Designing a minibinder against a CASTOR ACT domain-containing protein

This site poses a mixed chemical problem. A beta strand offers backbone groups that need hydrogen-bond partners, nonpolar side chains on the strand and a nearby helix need cover, and charged residues lie around them.

Target sequence: MARMTLAVHSQLYSIHSFSPDASIAAEIFQQDMFFVGKTKDELSVVVPAELNLDSLEEESNWRCIEVIGPLGFSMTGILASVSGALADADISIFAISTFDTDYILVKRDKLSKAIIALKKKNYQITEY

Starting 88-residue binder: GRPSRYDPRGGLAYLLFRYDPDSPDYPFKAEFFRRRDGRIEHDATLILYRDGRVEIEKDDPDVTEEELLEVLARRFGDLFLRFYRRRR

Predicted starting complex, target first:
């Protein structure tokens, strides 16, 4: 059985900031992966970079590392281990923890360093 | 202790978390979301500073600081605790 596998998405992602009163564009719901976080101060949206949105601010050039493994909650502690390894390497992260799995975003120019740090922790790295 | 309301197995909840080691203000910021009455709603924002100081803005008055801290310690382990322990 392979050790815990992390999948690196081939595409780039952007994190967009909108006014908290902004409407969520319908095209966002057409994406295979997106995240929306609404607070009193902000509507935050994570989408593939090819999707053009008229946002107030955009953080570009994020790559996504997805935790792949047994489905469900057998993954307890993986986010802590992955985020800890990346933090020890001084890599900024944007993490999204969901019911199904965890997603960890890192800047494109830090991806090679991130992969090295994660391989030192015996994670298997694949790309899709 | 009881399972957290932010345990994904206990309901639709998710956590957006930022760690930025170069931020001068707050290297650790988390947003807590939970399903209520068929909607995903924002419950709280937590900021953990390098000196261990914690700021929390709550949208749900029933959320406690202790609950949020326990979730972050469980989910992020040493990353969270290295800053949190610096309070003293």
């Amino acid at each position: 059985m392979a050790r815990m596998t992390l999948a690196v998405h081939s595409q780039l992602y952007s994190i967009h900031s909108f006014s908290p009163d902004a409407s969520i564009a319908a095209e966002i719901f057409q994406q295979d992966m997106f995240f929306v976080g609404k607070t009193k101060d902000e509507l935050s949206v994570v989408v593939p970079a090819e999707l053009n949105l008229d946002s107030l601010e955009e953080e570009s050039n994020w790559r996504c590392i997805e935790v792949i493994g047994p489905l469900g909650f057998s993954m307890t502690g993986i986010l802590a281990s992955v985020s800890g390894a990346l933090a020890d390497a001084d890599i900024s992260i944007f993490a999204i923890s969901t019911f199904d799995t965890d997603y960890i975003l890192v800047k494109r120019d830090k991806l090679s360093k991130a992969i090295i740090a994660l391989k030192k922790k015996n994670y298997q790295i694949t790309e899709y | 202790g009881r399972p957290s309301r932010y345990d994904p197995r206990g309901g639709l909840a998710y956590l957006l978390f930022r760690y930025d080691p170069d931020s001068p203000d707050y290297p650790f910021k988390a947003e807590f979301f939970r399903r209520r009455d068929g909607r995903i709603e924002h419950d709280a924002t937590l900021i953990l500073y390098r000196d261990g100081r914690v700021e929390i803005e709550k949208d749900d008055p029933d959320v406690t600081e202790e609950e949020l801290l326990e979730v972050l310690a469980r989910r992020f382990g040493d990353l969270f605790l290295r800053f949190y322990r610096r309070r003293r």

All structures and outcomes here come from computational prediction of the interface, not from measurement. Each round edits the running best and is compared with it. Edited positions always belong to the binder.

Round 1. P8->L with R18->P is predicted to be severely damaging, leaving no reliable bound model. Loop residue P8 lay against target F99, while R18, in the first strand, formed a salt bridge with target E59 and covered target F94. Proline lacks both the charge and an amide hydrogen, so it plausibly disrupts this strand, although the edits are not separated.

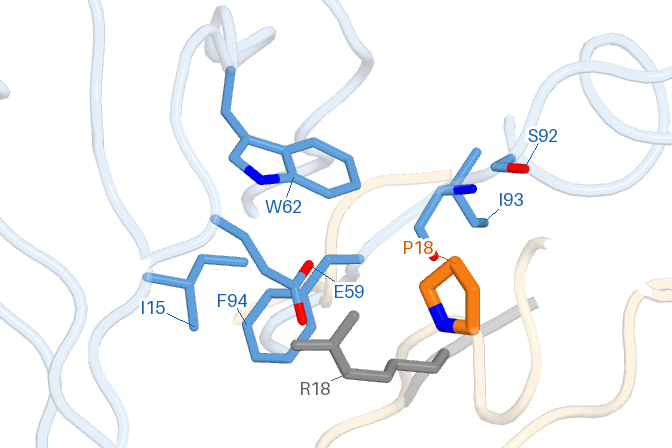
R18->P is overlaid on the earlier pose near target E59 and F94, with the old side chain gray, the new one orange and target residues blue. Each close-up shows one of several predicted models, with close polar atoms joined by dashes; a bond that most other predictions lack is treated as absent in the text.

Round 2. With E31->N and D59->A, predicted affinity is higher, and both are kept. Position 31, in the second strand, grazes target T39 before and after. Loop residue D59 gives up its salt bridge to target K40, but binder E57 now rests against that lysine. Removing acids may ease repulsion near target D41.

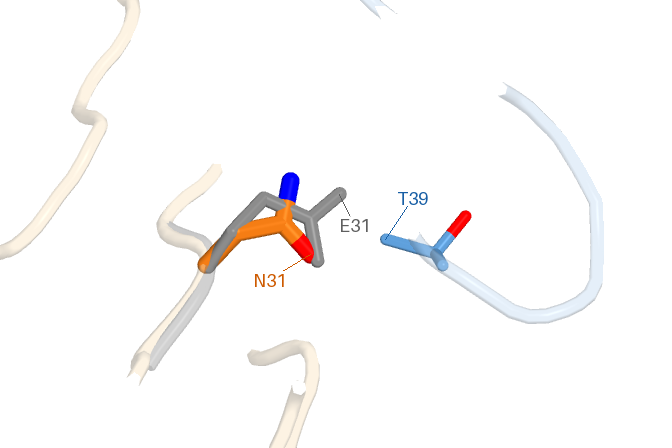
E31->N is shown beside target T39.

Round 3. Y14->M, R74->E and R75->K are together computed to be favorable and are carried forward. In the first strand, M14 trades tyrosine's contacts with target V36 and T98 for packing on target I96. In the first helix, K75 preserves hydrogen bonds to target A80 and S97 and adds packing on target L79 and S97, while position 74 stays peripheral. Better nonpolar fit may explain the shared gain.

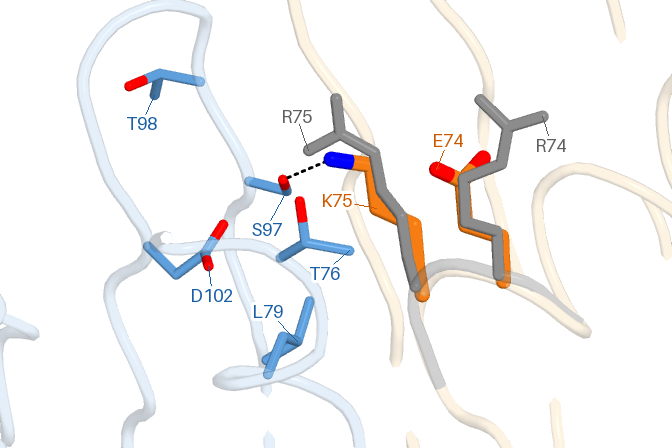
R75->K and R74->E appear with target T76, L79, S97 and D102.

Round 4. F33->Q, K75->R and L79->A are predicted to be heavily damaging, and no dependable pose emerges. Binder F33 covered target G37 and K38, and binder L79, in the second helix, covered target S83 and A87. Since the starting design accommodated R75, losing these two hydrophobic groups is the likelier cause.

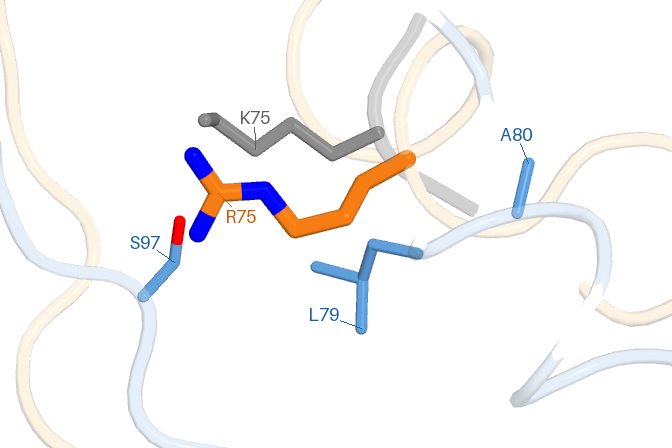
K75->R is overlaid on the earlier pose beside target L79, A80 and S97.

Round 5. D60->N and E66->D are predicted to be tolerated, without benefit, so the running best stands. Neither the loop position 60 nor the helix position 66 makes lasting target contact in either form.

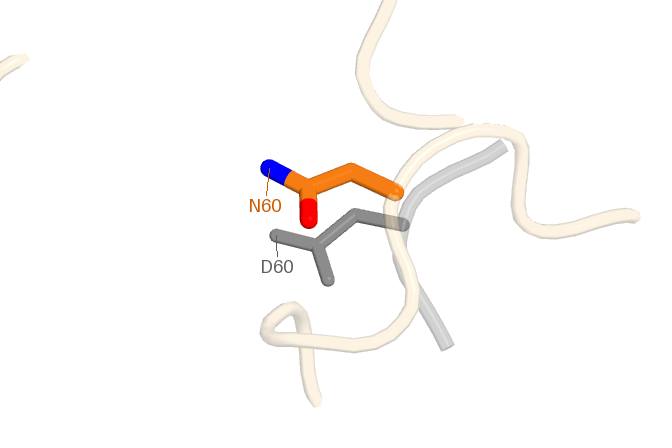
D60->N is shown with no target residue close enough to draw.

Round 6. P27->V with E66->D is predicted to be advantageous, and the pair is adopted. Neither position steadily touches the target, so contacts do not explain the gain. E66->D brought no benefit in round 5, which hints that valine, a good strand former, supports the binder's second strand.

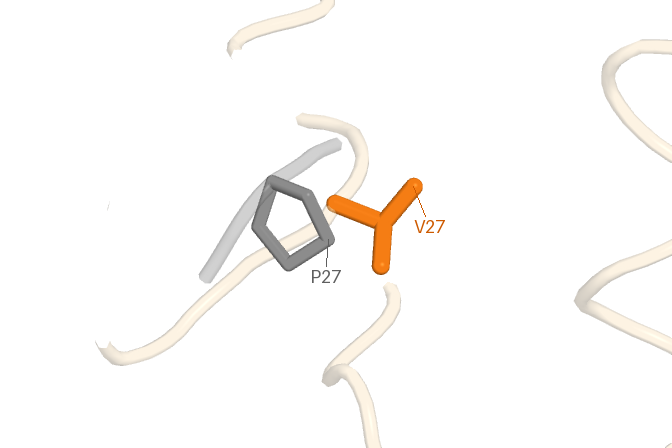
P27->V is shown with no target residue within drawing range.

Round 7. G10->R, Y26->A and I40->L leave predicted affinity about the same and are not kept. The two loop positions remain clear of the target, and L40, in the third strand, only brushes target V36.

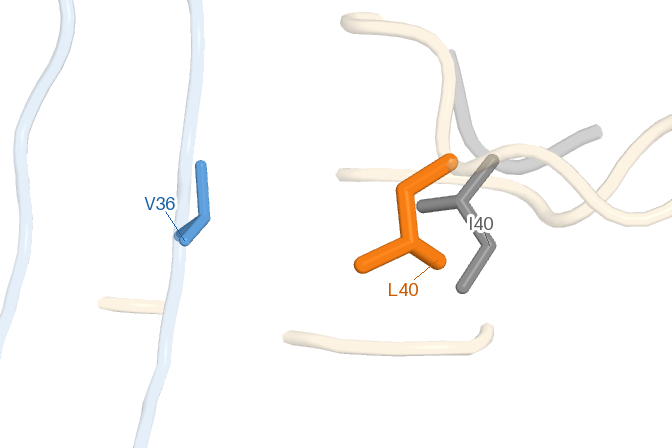
I40->L appears next to target V36.

Round 8. S23->A and D60->N are computed to be neutral and are set aside. Both lie in loops without lasting target contact. A backbone hydrogen bond appears between binder A13 and target F99, with no evident net benefit.

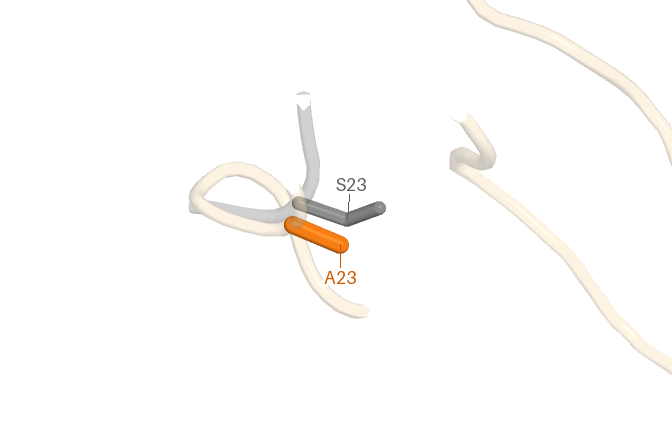
S23->A is shown with no target residue near enough to include.

Round 9. Predicted affinity is far lower with F17->E and P21->I. E17 retains the first strand's backbone bond to target A95 but loses the ring's packing on target I93 and A95. Loop residue I21 still touches target S92, adding a hydrogen bond there and contact with target D90. The likely cost is placing a carboxylate on a nonpolar patch.

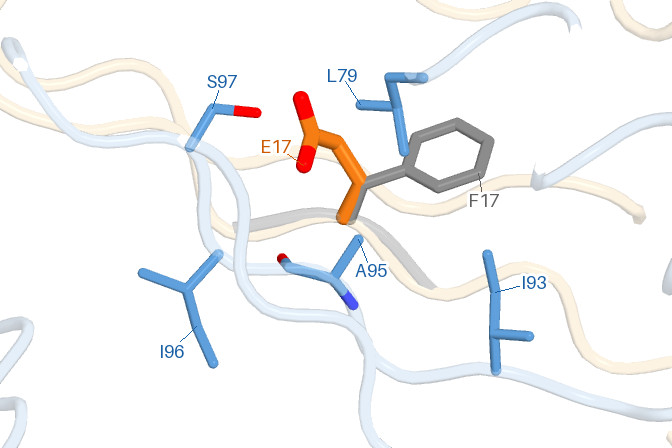
F17->E is shown among target L79, I93, A95 and I96.

Round 10. A13->K, M14->P and R18->E are computed to be strongly unfavorable, with no trustworthy complex. All lie in the first strand, where A13 skimmed target residues 97 to 99 and M14 touched target I96. Proline could distort the strand, and E18 would face target E59 with a like charge; either might suffice.

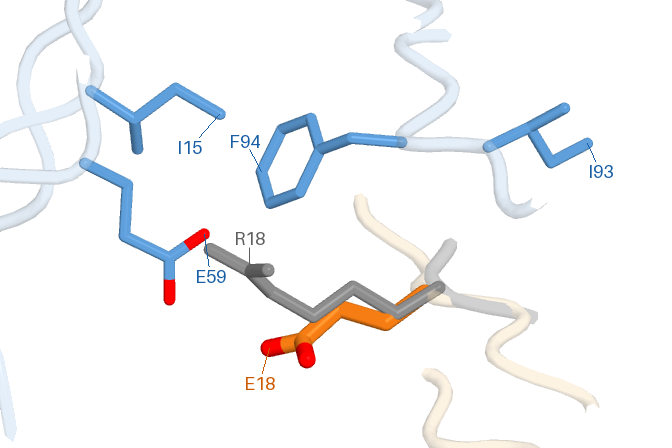
R18->E is overlaid on the earlier pose near target I15, E59 and F94.

Round 11. S4->E and I47->R are predicted to be tolerated, but the running best is unchanged. These loop and third-strand positions gain charges without gaining steady target partners.

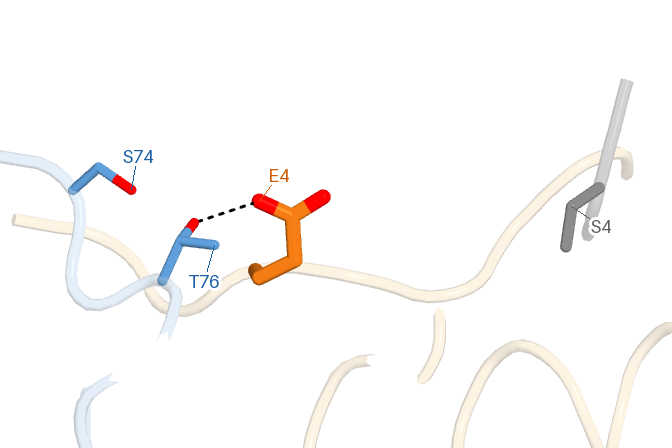
S4->E appears near target S74 and T76, with the old binder overlaid on the new pose.

Round 12. For L12->F with R18->A, predicted affinity is lower. F12 reaches target F99 from its loop, but A18 loses the salt bridge to target E59 and scarcely reaches target F94. The new contact apparently cannot replace arginine's combination of charge and long aliphatic stem.

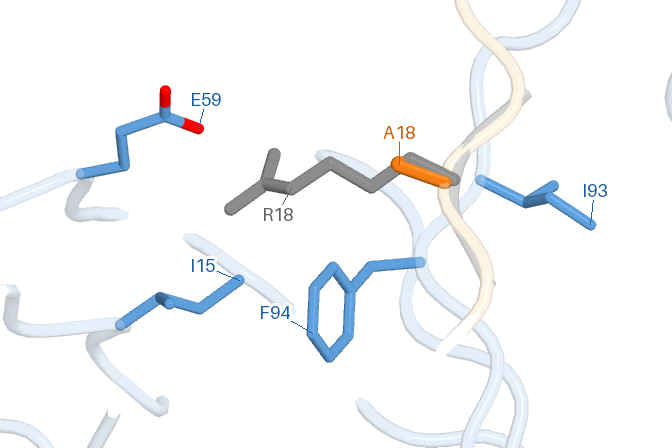
R18->A is shown with target I15, E59, I93 and F94.

Round 13. L15->M, R18->P and L79->V are predicted to be very damaging, yielding no credible pose. Binder L15 bonded to target S97 through its backbone, which methionine could also do. Valine shortens the side chain that covered target S83 and A87. R18->P, shared with round 1, is the leading suspect.

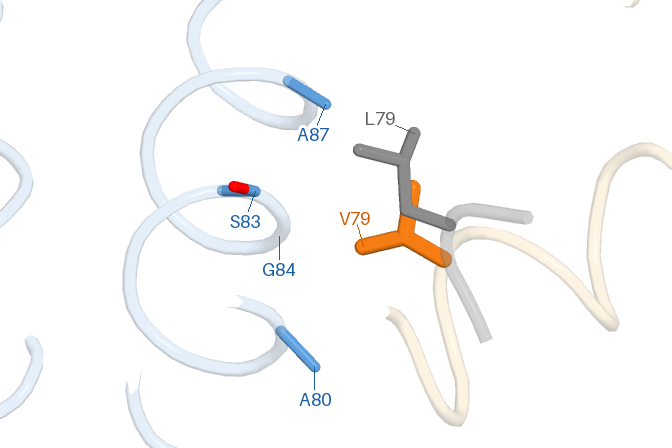
L79->V is shown against target A80, S83, G84 and A87.

Round 14. P8->L and G11->A make little difference to predicted affinity and are not adopted. Position 8 loses the contact it now has with target F73, and its loop neighbor at 11 has none either way. This tolerance further implicates R18->P in round 1.

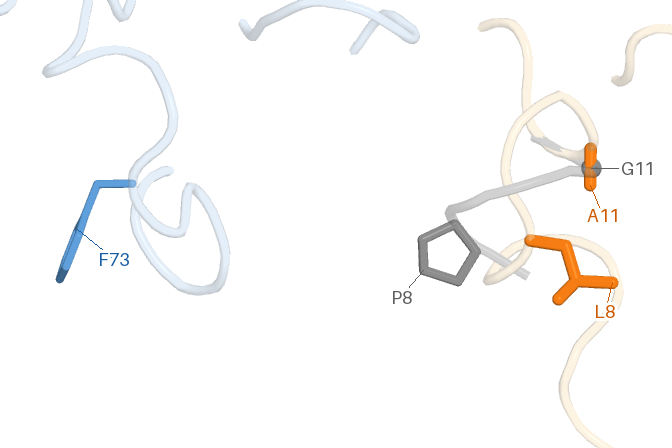
P8->L and G11->A appear near target F73.

Round 15. L15->I, F33->Y and F76->L are computed to be unfavorable. I15 keeps the backbone bond to target S97, and Y33 adds packing and a hydrogen bond at target K38. In the first helix, L76 still touches target L79 but loses target S83. That lost cover may outweigh the added contacts, though no edit is isolated.

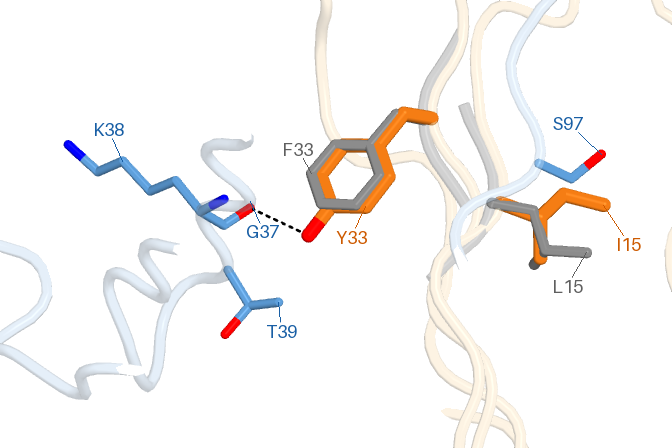
F33->Y and L15->I are shown with target G37, K38, T39 and S97.

Round 16. N31->H with F33->I is predicted to be greatly damaging. H31 packs more fully on target T39, and I33 still touches target G37, so contacts alone do not explain the loss. A flat ring may fit over glycine better than a branched chain, or histidine may crowd the second strand.

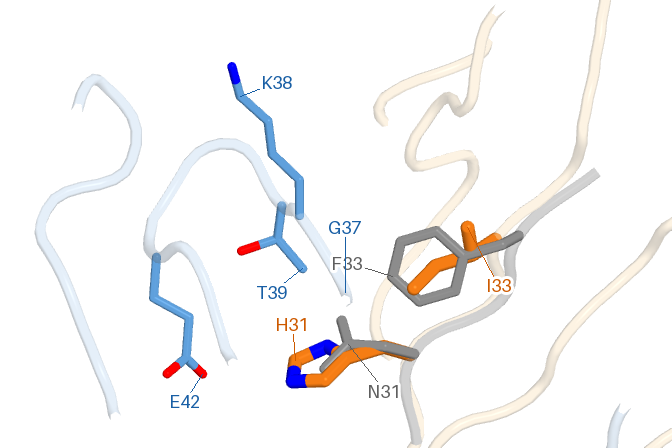
F33->I and N31->H appear with target G37, K38, T39 and E42.

The best design comes from round 6 and combines Y14->M, P27->V, E31->N, D59->A, E66->D, R74->E and R75->K. Its predicted affinity is far higher than the starting design's, and its interface is modelled with confidence.

Final sequence: GRPSRYDPRGGLAMLLFRYDPDSPDYVFKANFFRRRDGRIEHDATLILYRDGRVEIEKADPDVTEDELLEVLAEKFGDLFLRFYRRRR

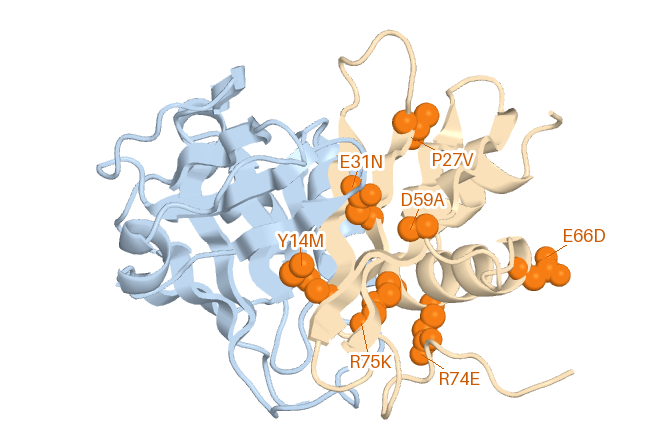
The final complex shows the target in pale blue and the binder in pale orange, with side chains that differ from the start as orange spheres.

The predictions favor an unbroken binder strand, with L15, F17 and Y19 pairing through their backbones with target S97, A95 and I93. Hydrophobic side chains at binder positions 14, 16, 17 and 19 cover target residues 93 to 96, and a long, positive R18 serves both target E59 and F94. Beside this strand, the favored binder places F33 over target G37 and sets K75, F76 and L79 against the target helix. At the rim, binder E57 and R82 complement target K40 and D88.

Although edits came in groups, the predictions argue against proline within the pairing strand, acids at 17 or 18, and smaller side chains at 18, 33, 76 or 79. Extra peripheral contacts do not appear to compensate for weakening this core.